Improving a nanobody against a GPW/gp25 family protein

The target is a GPW/gp25 family protein from Alteromonadales, possibly a single domain of it: MWQGMNKSTGRKITDAEHISQSVTDIITTPIGSRVMRRNYGSYVPRLLDYPQNNATRMRLIAATVMALTDFEPRIRVRKVEIYADKGGKMLMTINADRADSGEMLTLENIRMTTA

The starting nanobody, numbered sequentially along its chain, is: QVQLVESGGGVVQPGRSLRLSCAASGFTYDDYLEGWYRQAPGKQRELVAYIFVDDGDTRYADSVKGRFTISRDNSKNTMYLQMNSLKPEDTAVYYCARVDIFSSVQWYWGQGTQVTVSS

The two are predicted to dock like this:
Amino acid sequence: MWQGMNKSTGRKITDAEHISQSVTDIITTPIGSRVMRRNYGSYVPRLLDYPQNNATRMRLIAATVMALTDFEPRIRVRKVEIYADKGGKMLMTINADRADSGEMLTLENIRMTTA
Amino acid sequence: QVQLVESGGGVVQPGRSLRLSCAASGFTYDDYLEGWYRQAPGKQRELVAYIFVDDGDTRYADSVKGRFTISRDNSKNTMYLQMNSLKPEDTAVYYCARVDIFSSVQWYWGQGTQVTVSS
């Protein structure tokens, strides 16, 4: 039982971390790979094998929006940005609103792979 | 003005087929997803199928795979859902939807069409 009964600030940080972990799990889980939840996950892992051009980038964004709309109800996605870091790893930044408060939430450096 | 208009709903017996249509107007070129959602009484709206507008790639809910086919006629800006082997559990209001992801995520919904599978 996590009982970090801190003030509201501590709870918000913990909630944002839990949302970020859930978002990463959804994005990196190939659809059909979970025995008990065969529709859980996203098409993102399959798209990473495609040539990385503008069309593939738009499909990565679409796949992310669909998966999060289905499986992460605590946020409403406003924008997804895809970029590579210095090491060439593909990352996402997701701008969203919290569903309960409308407060803006930015999820940065979301990995699209489990590595 | 952006509009999605569904048609083709109705009452049918189990095992029969229906074809739903969704005519779209007022949209720009950069819509990447169109799809069908449904909502049965007392349940949350759920995804049925969607199609990528650019290359026609499709995804289906497990409950409808092999029975439903989503397609699109780009010249008519119209999306279709062919529903074969209908079952009572397919009874719902069916909504067409578009997701614009060009600059920011924007959802557009039709008003819905009733599909009833009974008797």

All structures and binding effects here are computer predictions, not measurements.

Problem 1. The binder's I101, in CDR3, rests against target M58, I61 and A62. Is predicted binding tighter or looser after I101L?

Solution. Neither, really, so the starting design remains the incumbent, the best so far. Leucine touches the same residues, suggesting that either isomer suits this hydrophobic patch in the present pose.

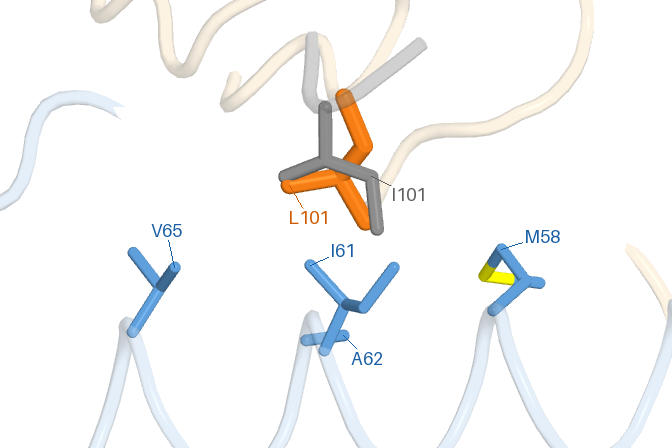
I101L beside target M58, I61, A62 and V65, with the old side chain gray, the new one orange and target residues blue. Dashes in these pictures mark polar contacts in a single prediction; the description keeps to bonds found in a majority of the models.

Problem 2. The binder's D31 in CDR1 has no stable contact, F52 in CDR2 leans on target R59, and V105 in CDR3 meets target V65, V77 and R78, with a backbone hydrogen bond to R78. Good or bad for predicted binding: D31N/F52Y/V105I?

Solution. Good, and this becomes the incumbent. N31 stays free, Y52 adds target A62, and I105 keeps valine's contacts. Slightly larger side chains may fill the interface better, though no single replacement can take the credit.

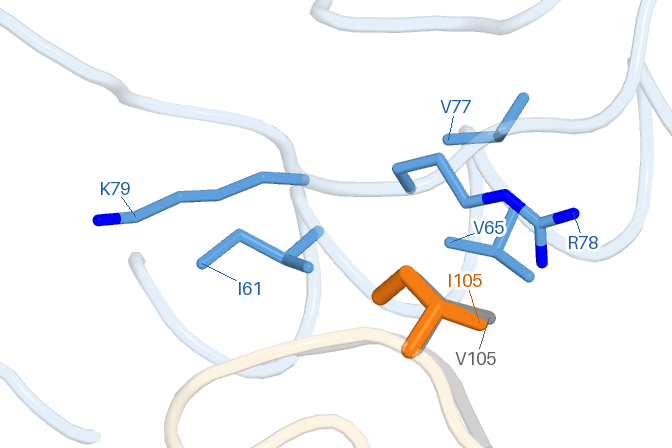
V105I among target I61, V65, V77, R78 and K79.

Problem 3. The binder's L33 in CDR1 touches target A62 and M66, and D57 in CDR2 forms a salt bridge with target R59. In CDR3, S104 grazes target R78, while I105 sits against target V65, V77 and R78. Does L33W/D57R/S104Y/I105Y hurt predicted binding?

Solution. Yes, it hurts badly, and the incumbent stays. The variant cannot be placed reliably on the target. Crowding by the aromatic rings and repulsion between the new arginine and target R59 are both plausible causes.

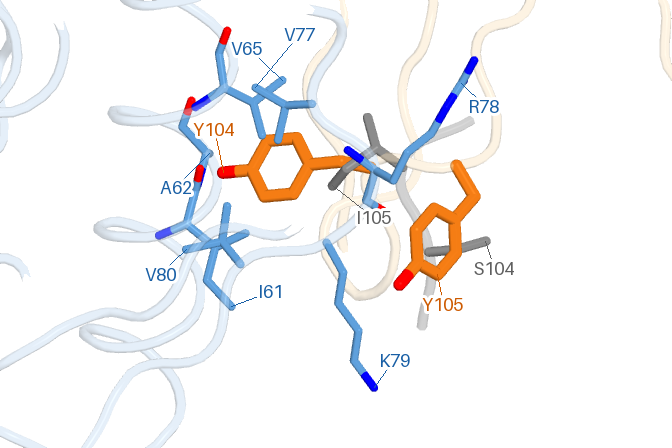
I105Y and S104Y overlaid on the earlier pose, near target V65, V77, R78 and K79.

Problem 4. The binder's W107 in CDR3 covers target V65, M66 and T69. What is your verdict on W107Y: a help, a hindrance, or neither for predicted binding?

Solution. A large hindrance, so tryptophan stays. No dependable pose emerges. In this design, the smaller ring probably covers too little of the target helix.

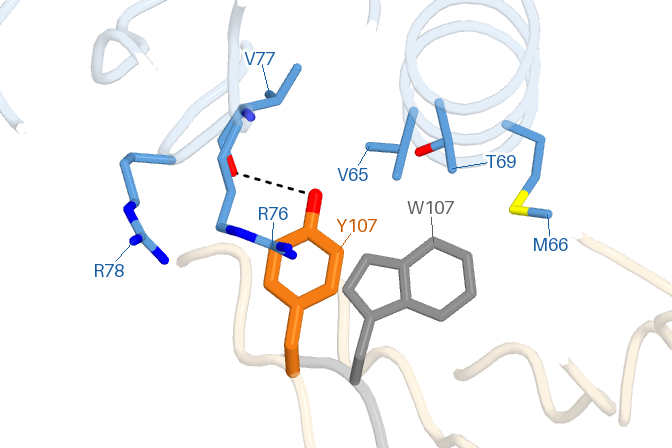
W107Y with target V65, M66, T69 and R76 to R78.

Problem 5. The binder's F102 in CDR3 only brushes target M58. Judge the F102Y variant: does predicted binding drop?

Solution. No, it climbs, and F102Y is carried forward. Tyrosine settles against target M58, although binder D57 loses its salt bridge to target R59. Methionine packs well with aromatic rings, so the closer contact may account for the gain.

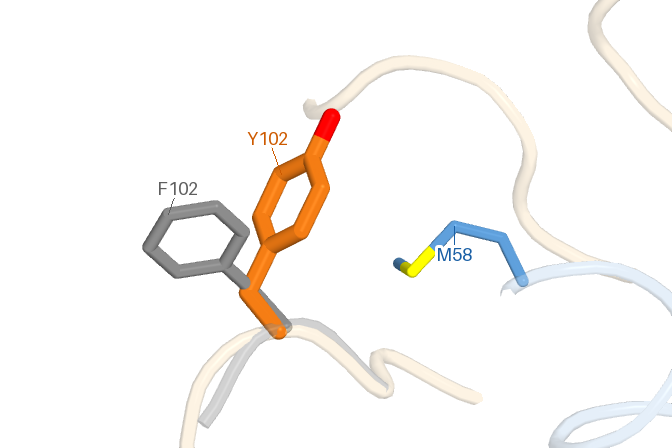
F102Y next to target M58.

Problem 6. The binder's N31 has no lasting contact, Y52 leans on target R59, S103 in CDR3 skims target K79, and I105 meets target V65, V77 and R78. Is modelled binding tighter or looser after N31I/Y52Q/S103W/I105D?

Solution. Much looser, and the incumbent stands. With no trustworthy pose, the cause is uncertain. One suspect is aspartate at 105, which would put a charge against the target's valines.

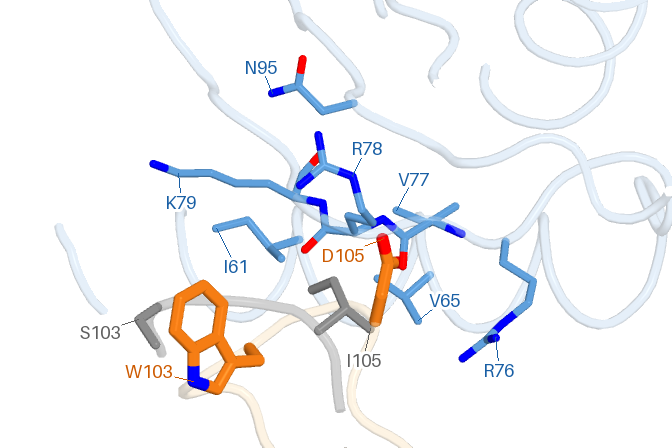
I105D and S103W superimposed on the earlier pose, near target I61, V65, V77 and K79.

Problem 7. The binder's N31 is still free. In CDR2, Y50 touches target M66, while Y52 lies against target R59 and D54 pairs with its charge. Good or bad for predicted binding: N31H/Y50L/Y52R/D54Y?

Solution. Very bad, and nothing is kept. The variant finds no convincing placement. Removing an acid while adding a positive charge beside target R59 is probably unfavorable, and losing the ring at 50 may add to the cost.

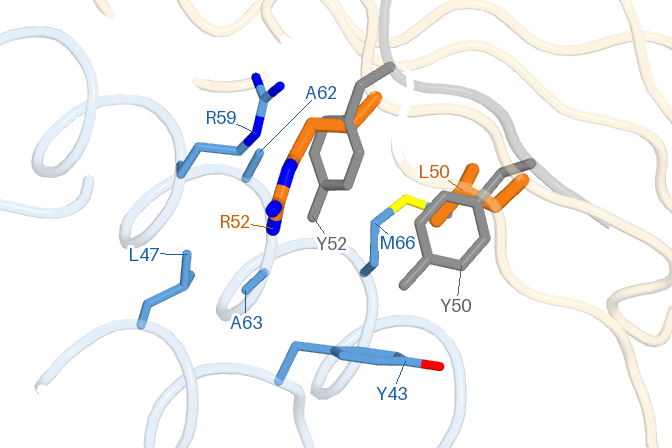
Y52R and Y50L laid onto the earlier pose, near target R59, A62 and M66.

Problem 8. The binder's D54 forms a salt bridge with target R59, S103 grazes target K79, and W107 covers target V65, M66 and T69. Does D54L/S103D/W107Y hurt computed binding?

Solution. Yes, severely, so the incumbent remains. L54 has no stable partner, and D103 only brushes target R78 and K79. Y107 touches target V65 and hydrogen bonds to the V77 backbone. Binder Y52 gains target A62, but I101 loses target M58. The new contacts apparently fail to repay the lost salt bridge and helix packing.

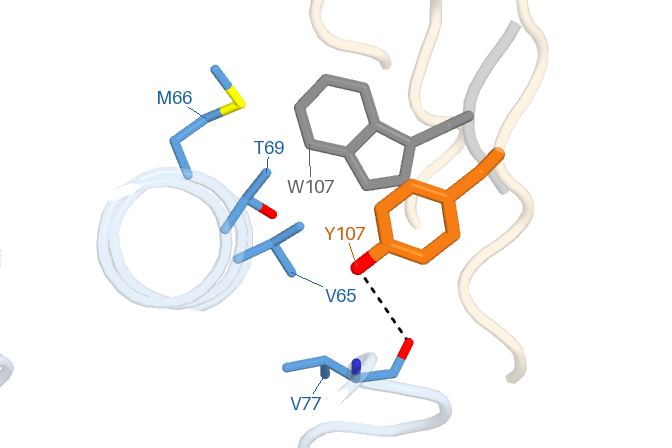
W107Y beside target V65, M66, T69 and V77.

Problem 9. The binder's S104 makes only glancing contact with target R78. Could you give a verdict on S104E: a help, a hindrance, or neither for predicted binding?

Solution. Neither, really, and serine stays. Glutamate does form a salt bridge with target R78, but the attraction may only offset the cost of taking both charges partly out of water.

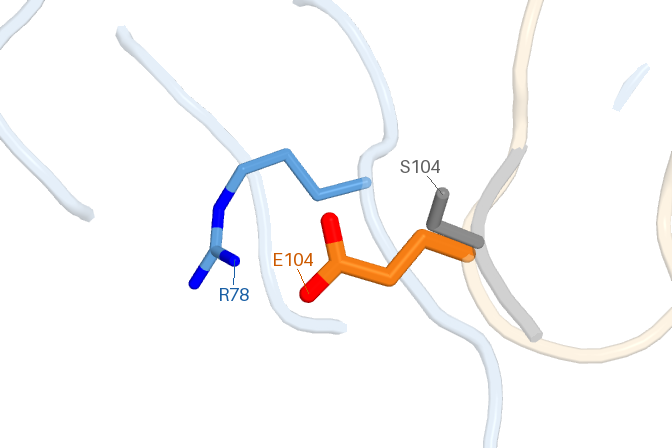
S104E next to target R78.

Problem 10. The binder's D54 pairs with target R59, Y102 rests on target M58, and S103 skims target K79. Judge the D54G/Y102L/S103E variant: does modelled binding drop?

Solution. Yes, it drops, and the incumbent is unchanged. G54 loses contact, L102 still meets target M58, and E103 hardly reaches target K79. Binder D57 regains its bridge to target R59, while W107 leaves target M66. Poorer packing may be responsible, but this step does not separate the replacements.

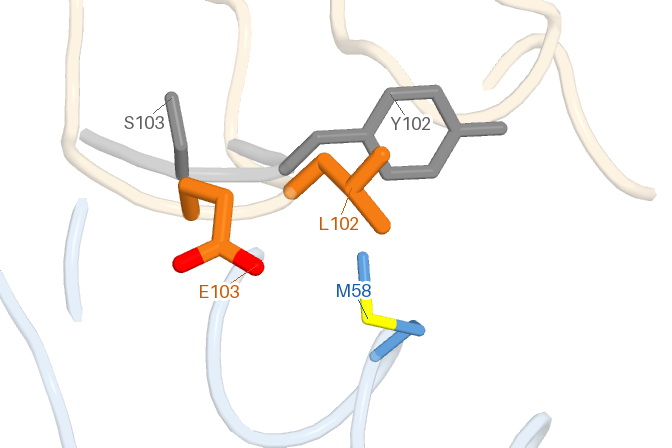
Y102L and S103E with target M58.

Problem 11. The binder's D54 pairs with target R59, I101 sits on target M58, I61 and A62, S103 grazes target K79, and W107 covers target V65, M66 and T69. Is predicted binding tighter or looser after D54L/I101L/S103D/W107Y?

Solution. Much tighter, giving a new incumbent with a shifted pose. L101 now meets target I61, A62 and V65. D103 forms a salt bridge with target R57 and a backbone hydrogen bond with target V80. Y107 lies against target R76 and V77, bonding to the V77 backbone, while L54 merely brushes target M58.

Elsewhere, binder N31 gains a hydrogen bond to the backbone of target M58, and binder Y50 bonds to target D70 and the M66 backbone. The binder's L47, Y52 and Y102 give up their packing on target M66, R59 and M58, respectively.

Only I101L separates this variant from that of step 8, yet it was neutral in step 1. Leucine's different branching probably allows a pose in which the other replacements can engage the target's strand.

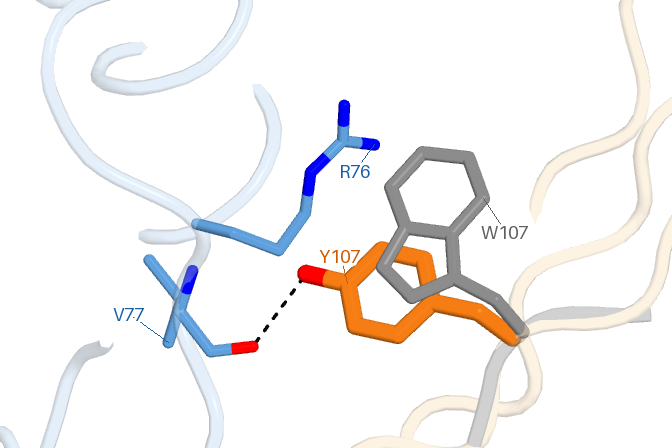
W107Y by target R76 and V77, with the old binder laid onto the variant's pose.

Problem 12. In the binder's CDR2, Y52 now touches target A62 and M66, and D55 pairs with target R59. In CDR3, D103 holds target R57 and V80, and I105 meets target V65, V77 and R78. Good or bad for computed binding: Y52Q/D55W/D103Y/I105Y?

Solution. Very bad, so the incumbent stays. No reliable pose is found. The lost charge pairing at 55 may matter, as may crowding by tyrosine at 105, a replacement shared with step 3.

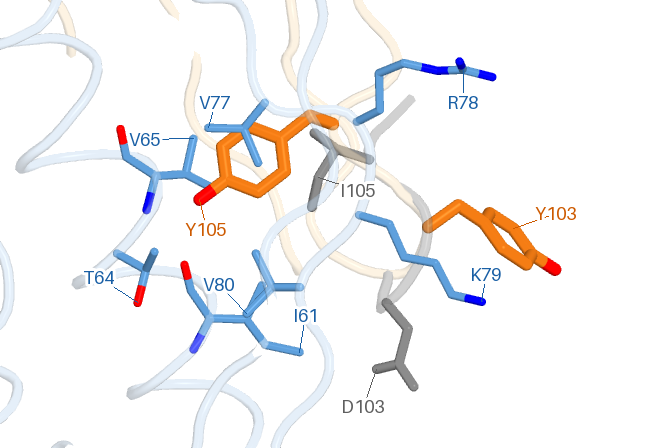
I105Y and D103Y overlaid on the earlier pose, near target I61, V65, V77 and V80.

Problem 13. The binder's own R59, in CDR2, forms a salt bridge with target D70. Its Y52 rests on target A62 and M66, and its D103 engages target R57 and V80. Does Y52E/R59K/D103I hurt predicted binding?

Solution. Yes, greatly, and none of it is kept. The variant's placement is uncertain. Glutamate seems ill suited to the nonpolar surface under position 52, and lysine may not reproduce arginine's reach to target D70.

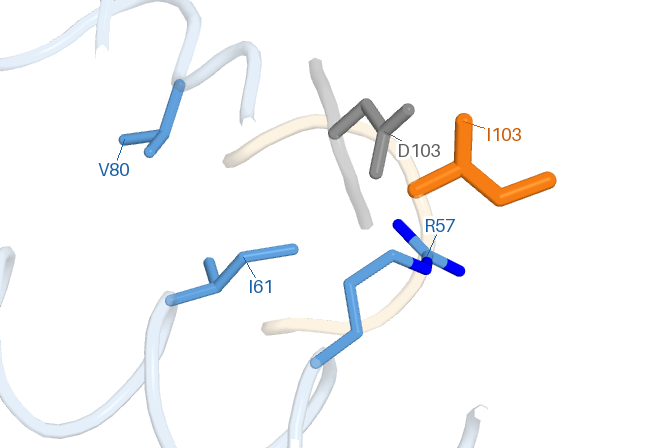
D103I superimposed on the earlier pose, beside target R57, I61 and V80.

Problem 14. The binder's N31 touches target M58 and bonds to its backbone, D103 engages target R57 and V80, and Y107 lies along target R76 and V77. Your verdict on N31D/D103S/Y107W: a help, a hindrance, or neither for modelled binding?

Solution. A major hindrance, and the incumbent stands. Restoring these starting residues leaves no credible pose. Residues that served the original arrangement apparently do not, as a group, suit the shifted one.

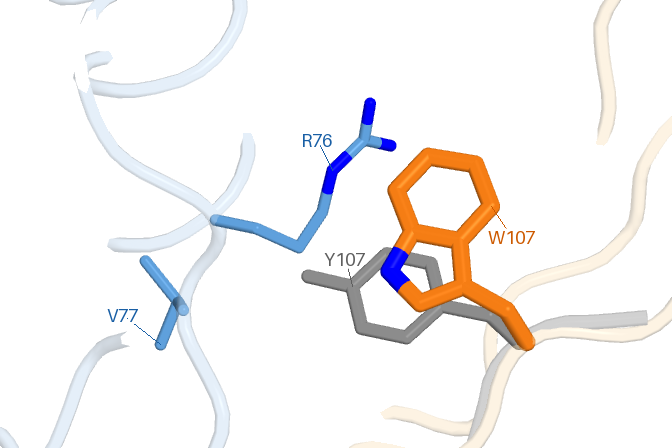
Y107W laid onto the earlier pose, beside target R76 and V77.

Problem 15. The binder's S104 brushes target R78 and K79, while N31, D103 and Y107 bond to the target backbone at M58, V80 and V77. Judge the N31D/D103S/S104D/Y107W variant: does predicted binding drop?

Solution. Yes, it drops steeply, and the incumbent stays. D104 forms a salt bridge with target K79, and W107 keeps target R76 and the V77 bond. However, D31 touches target M58 without a hydrogen bond, and S103 loses target R57 and V80. Unlike asparagine, a charged aspartate side chain cannot donate a hydrogen bond. The added salt bridge seems unable to cover these losses.

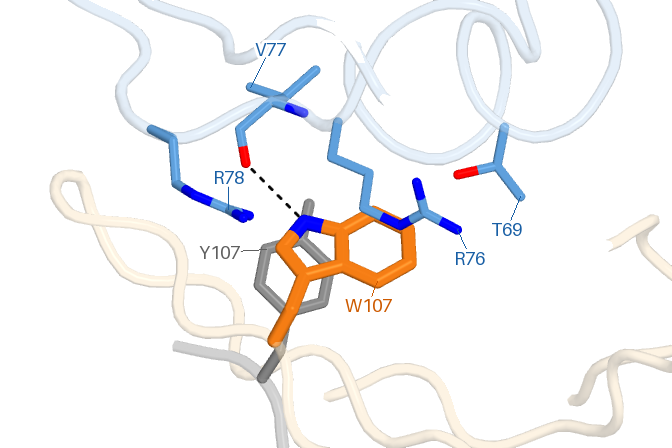
Y107W among target T69, R76, V77 and R78.

Problem 16. The binder's Y29 and D30 in CDR1 only graze target M58, while I105 nestles against target V65, V77 and R78. Is computed binding tighter or looser after Y29M/D30M/I105Q?

Solution. Far looser, so the incumbent remains. There is no dependable pose to inspect. A polar amide probably fits poorly between the target's valines, though the methionines could also disturb CDR1.

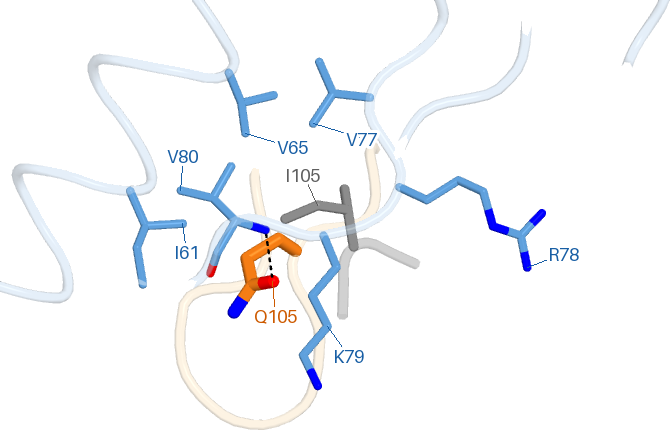
I105Q with target I61, V65 and V77 to V80.

Problem 17. The binder's D103 has a salt bridge to target R57 and a backbone hydrogen bond with target V80. Good or bad for predicted binding: D103M?

Solution. Neither good nor bad, and aspartate is retained. Methionine gives up the salt bridge, lies against target K79 and E81, and keeps the V80 bond. The charge thus appears dispensable, perhaps because the backbone bond matters more or the new packing compensates.

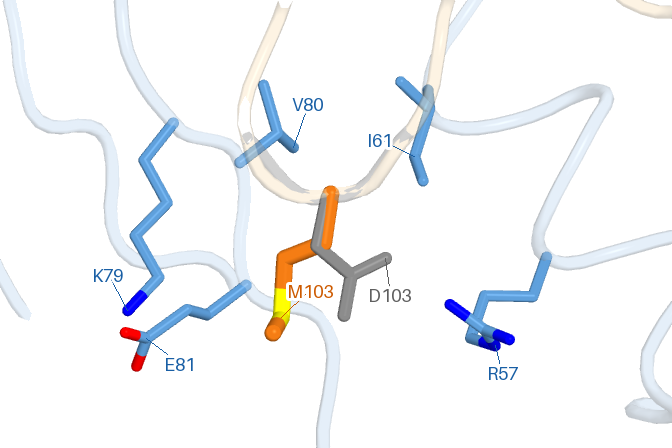
D103M among target R57, I61, K79, V80 and E81.

Problem 18. The binder's V53 in CDR2 has no stable contact, D57 touches target M66, Y102 skims target I61, and Y107 engages target R76 and V77. Does V53N/D57A/Y102G/Y107W hurt modelled binding?

Solution. Yes, it hurts a great deal, and the incumbent stays. The pose moves, with N53, A57 and G102 out of steady contact and W107 on target T69. Binder L54 gains target M58, but Y52 loses target M66, and D103 loses target R57 and V80. A flexible glycine and a bulkier ring may together unseat part of CDR3 from the strand.

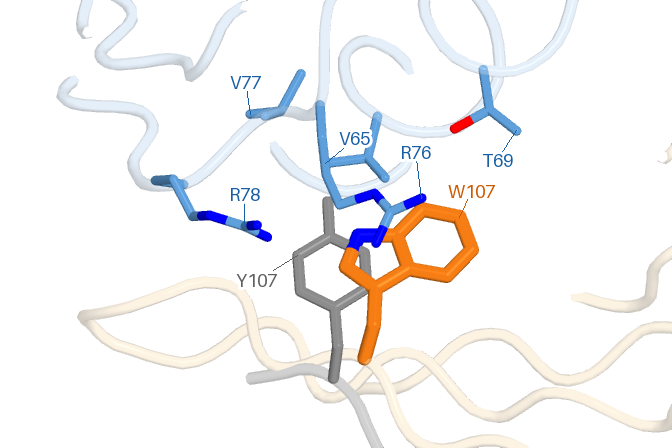
Y107W with target V65, T69 and R76 to R78.

The best design overall comes from step 11 and carries D31N/F52Y/D54L/I101L/F102Y/S103D/V105I/W107Y. It is predicted to bind far better than the start, with a confidently modelled interface: QVQLVESGGGVVQPGRSLRLSCAASGFTYDNYLEGWYRQAPGKQRELVAYIYVLDGDTRYADSVKGRFTISRDNSKNTMYLQMNSLKPEDTAVYYCARVDLYDSIQYYWGQGTQVTVSS

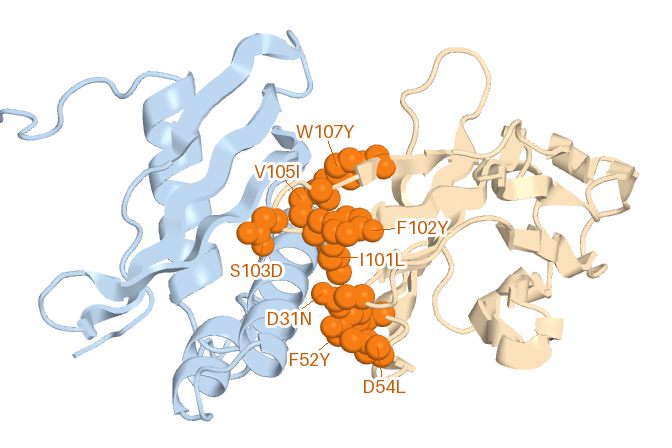
The whole final complex, with the target pale blue, the binder pale orange and side chains that differ from the start as orange spheres.

The predictions favor a binder whose CDR3 hydrogen bonds to the target's strand backbone while covering the neighboring helix. Binder positions 103 and 105 pair backbone to backbone with target V80 and R78, and Y107 bonds to target V77. Aliphatic side chains, leucine at 101 and isoleucine at 105, suit the patch formed by target I61, A62, V65 and V77. Position 103 accepts aspartate or methionine. The choice at 107 depends on context: tryptophan is preferred in the original pose, while tyrosine succeeds together with L54, L101 and D103.

Along the helix, the favored design has an amide at 31 for the target's M58 backbone, and L33, Y50 and Y52 around target M66. An acid at binder 55 meets target R59, and an arginine at binder 59 meets target D70. These roles rest mostly on contacts and combined replacements. Tyrosine at 102 helps on its own, at least before the pose shifts.

The predictions disfavor variants with polar or aromatic residues at 105, nonaromatic polar residues at 52, or broken backbone bonds to the strand, although each came with other changes. An extra salt bridge from 104 offers no evident gain, so close packing and backbone pairing appear to be the better priorities.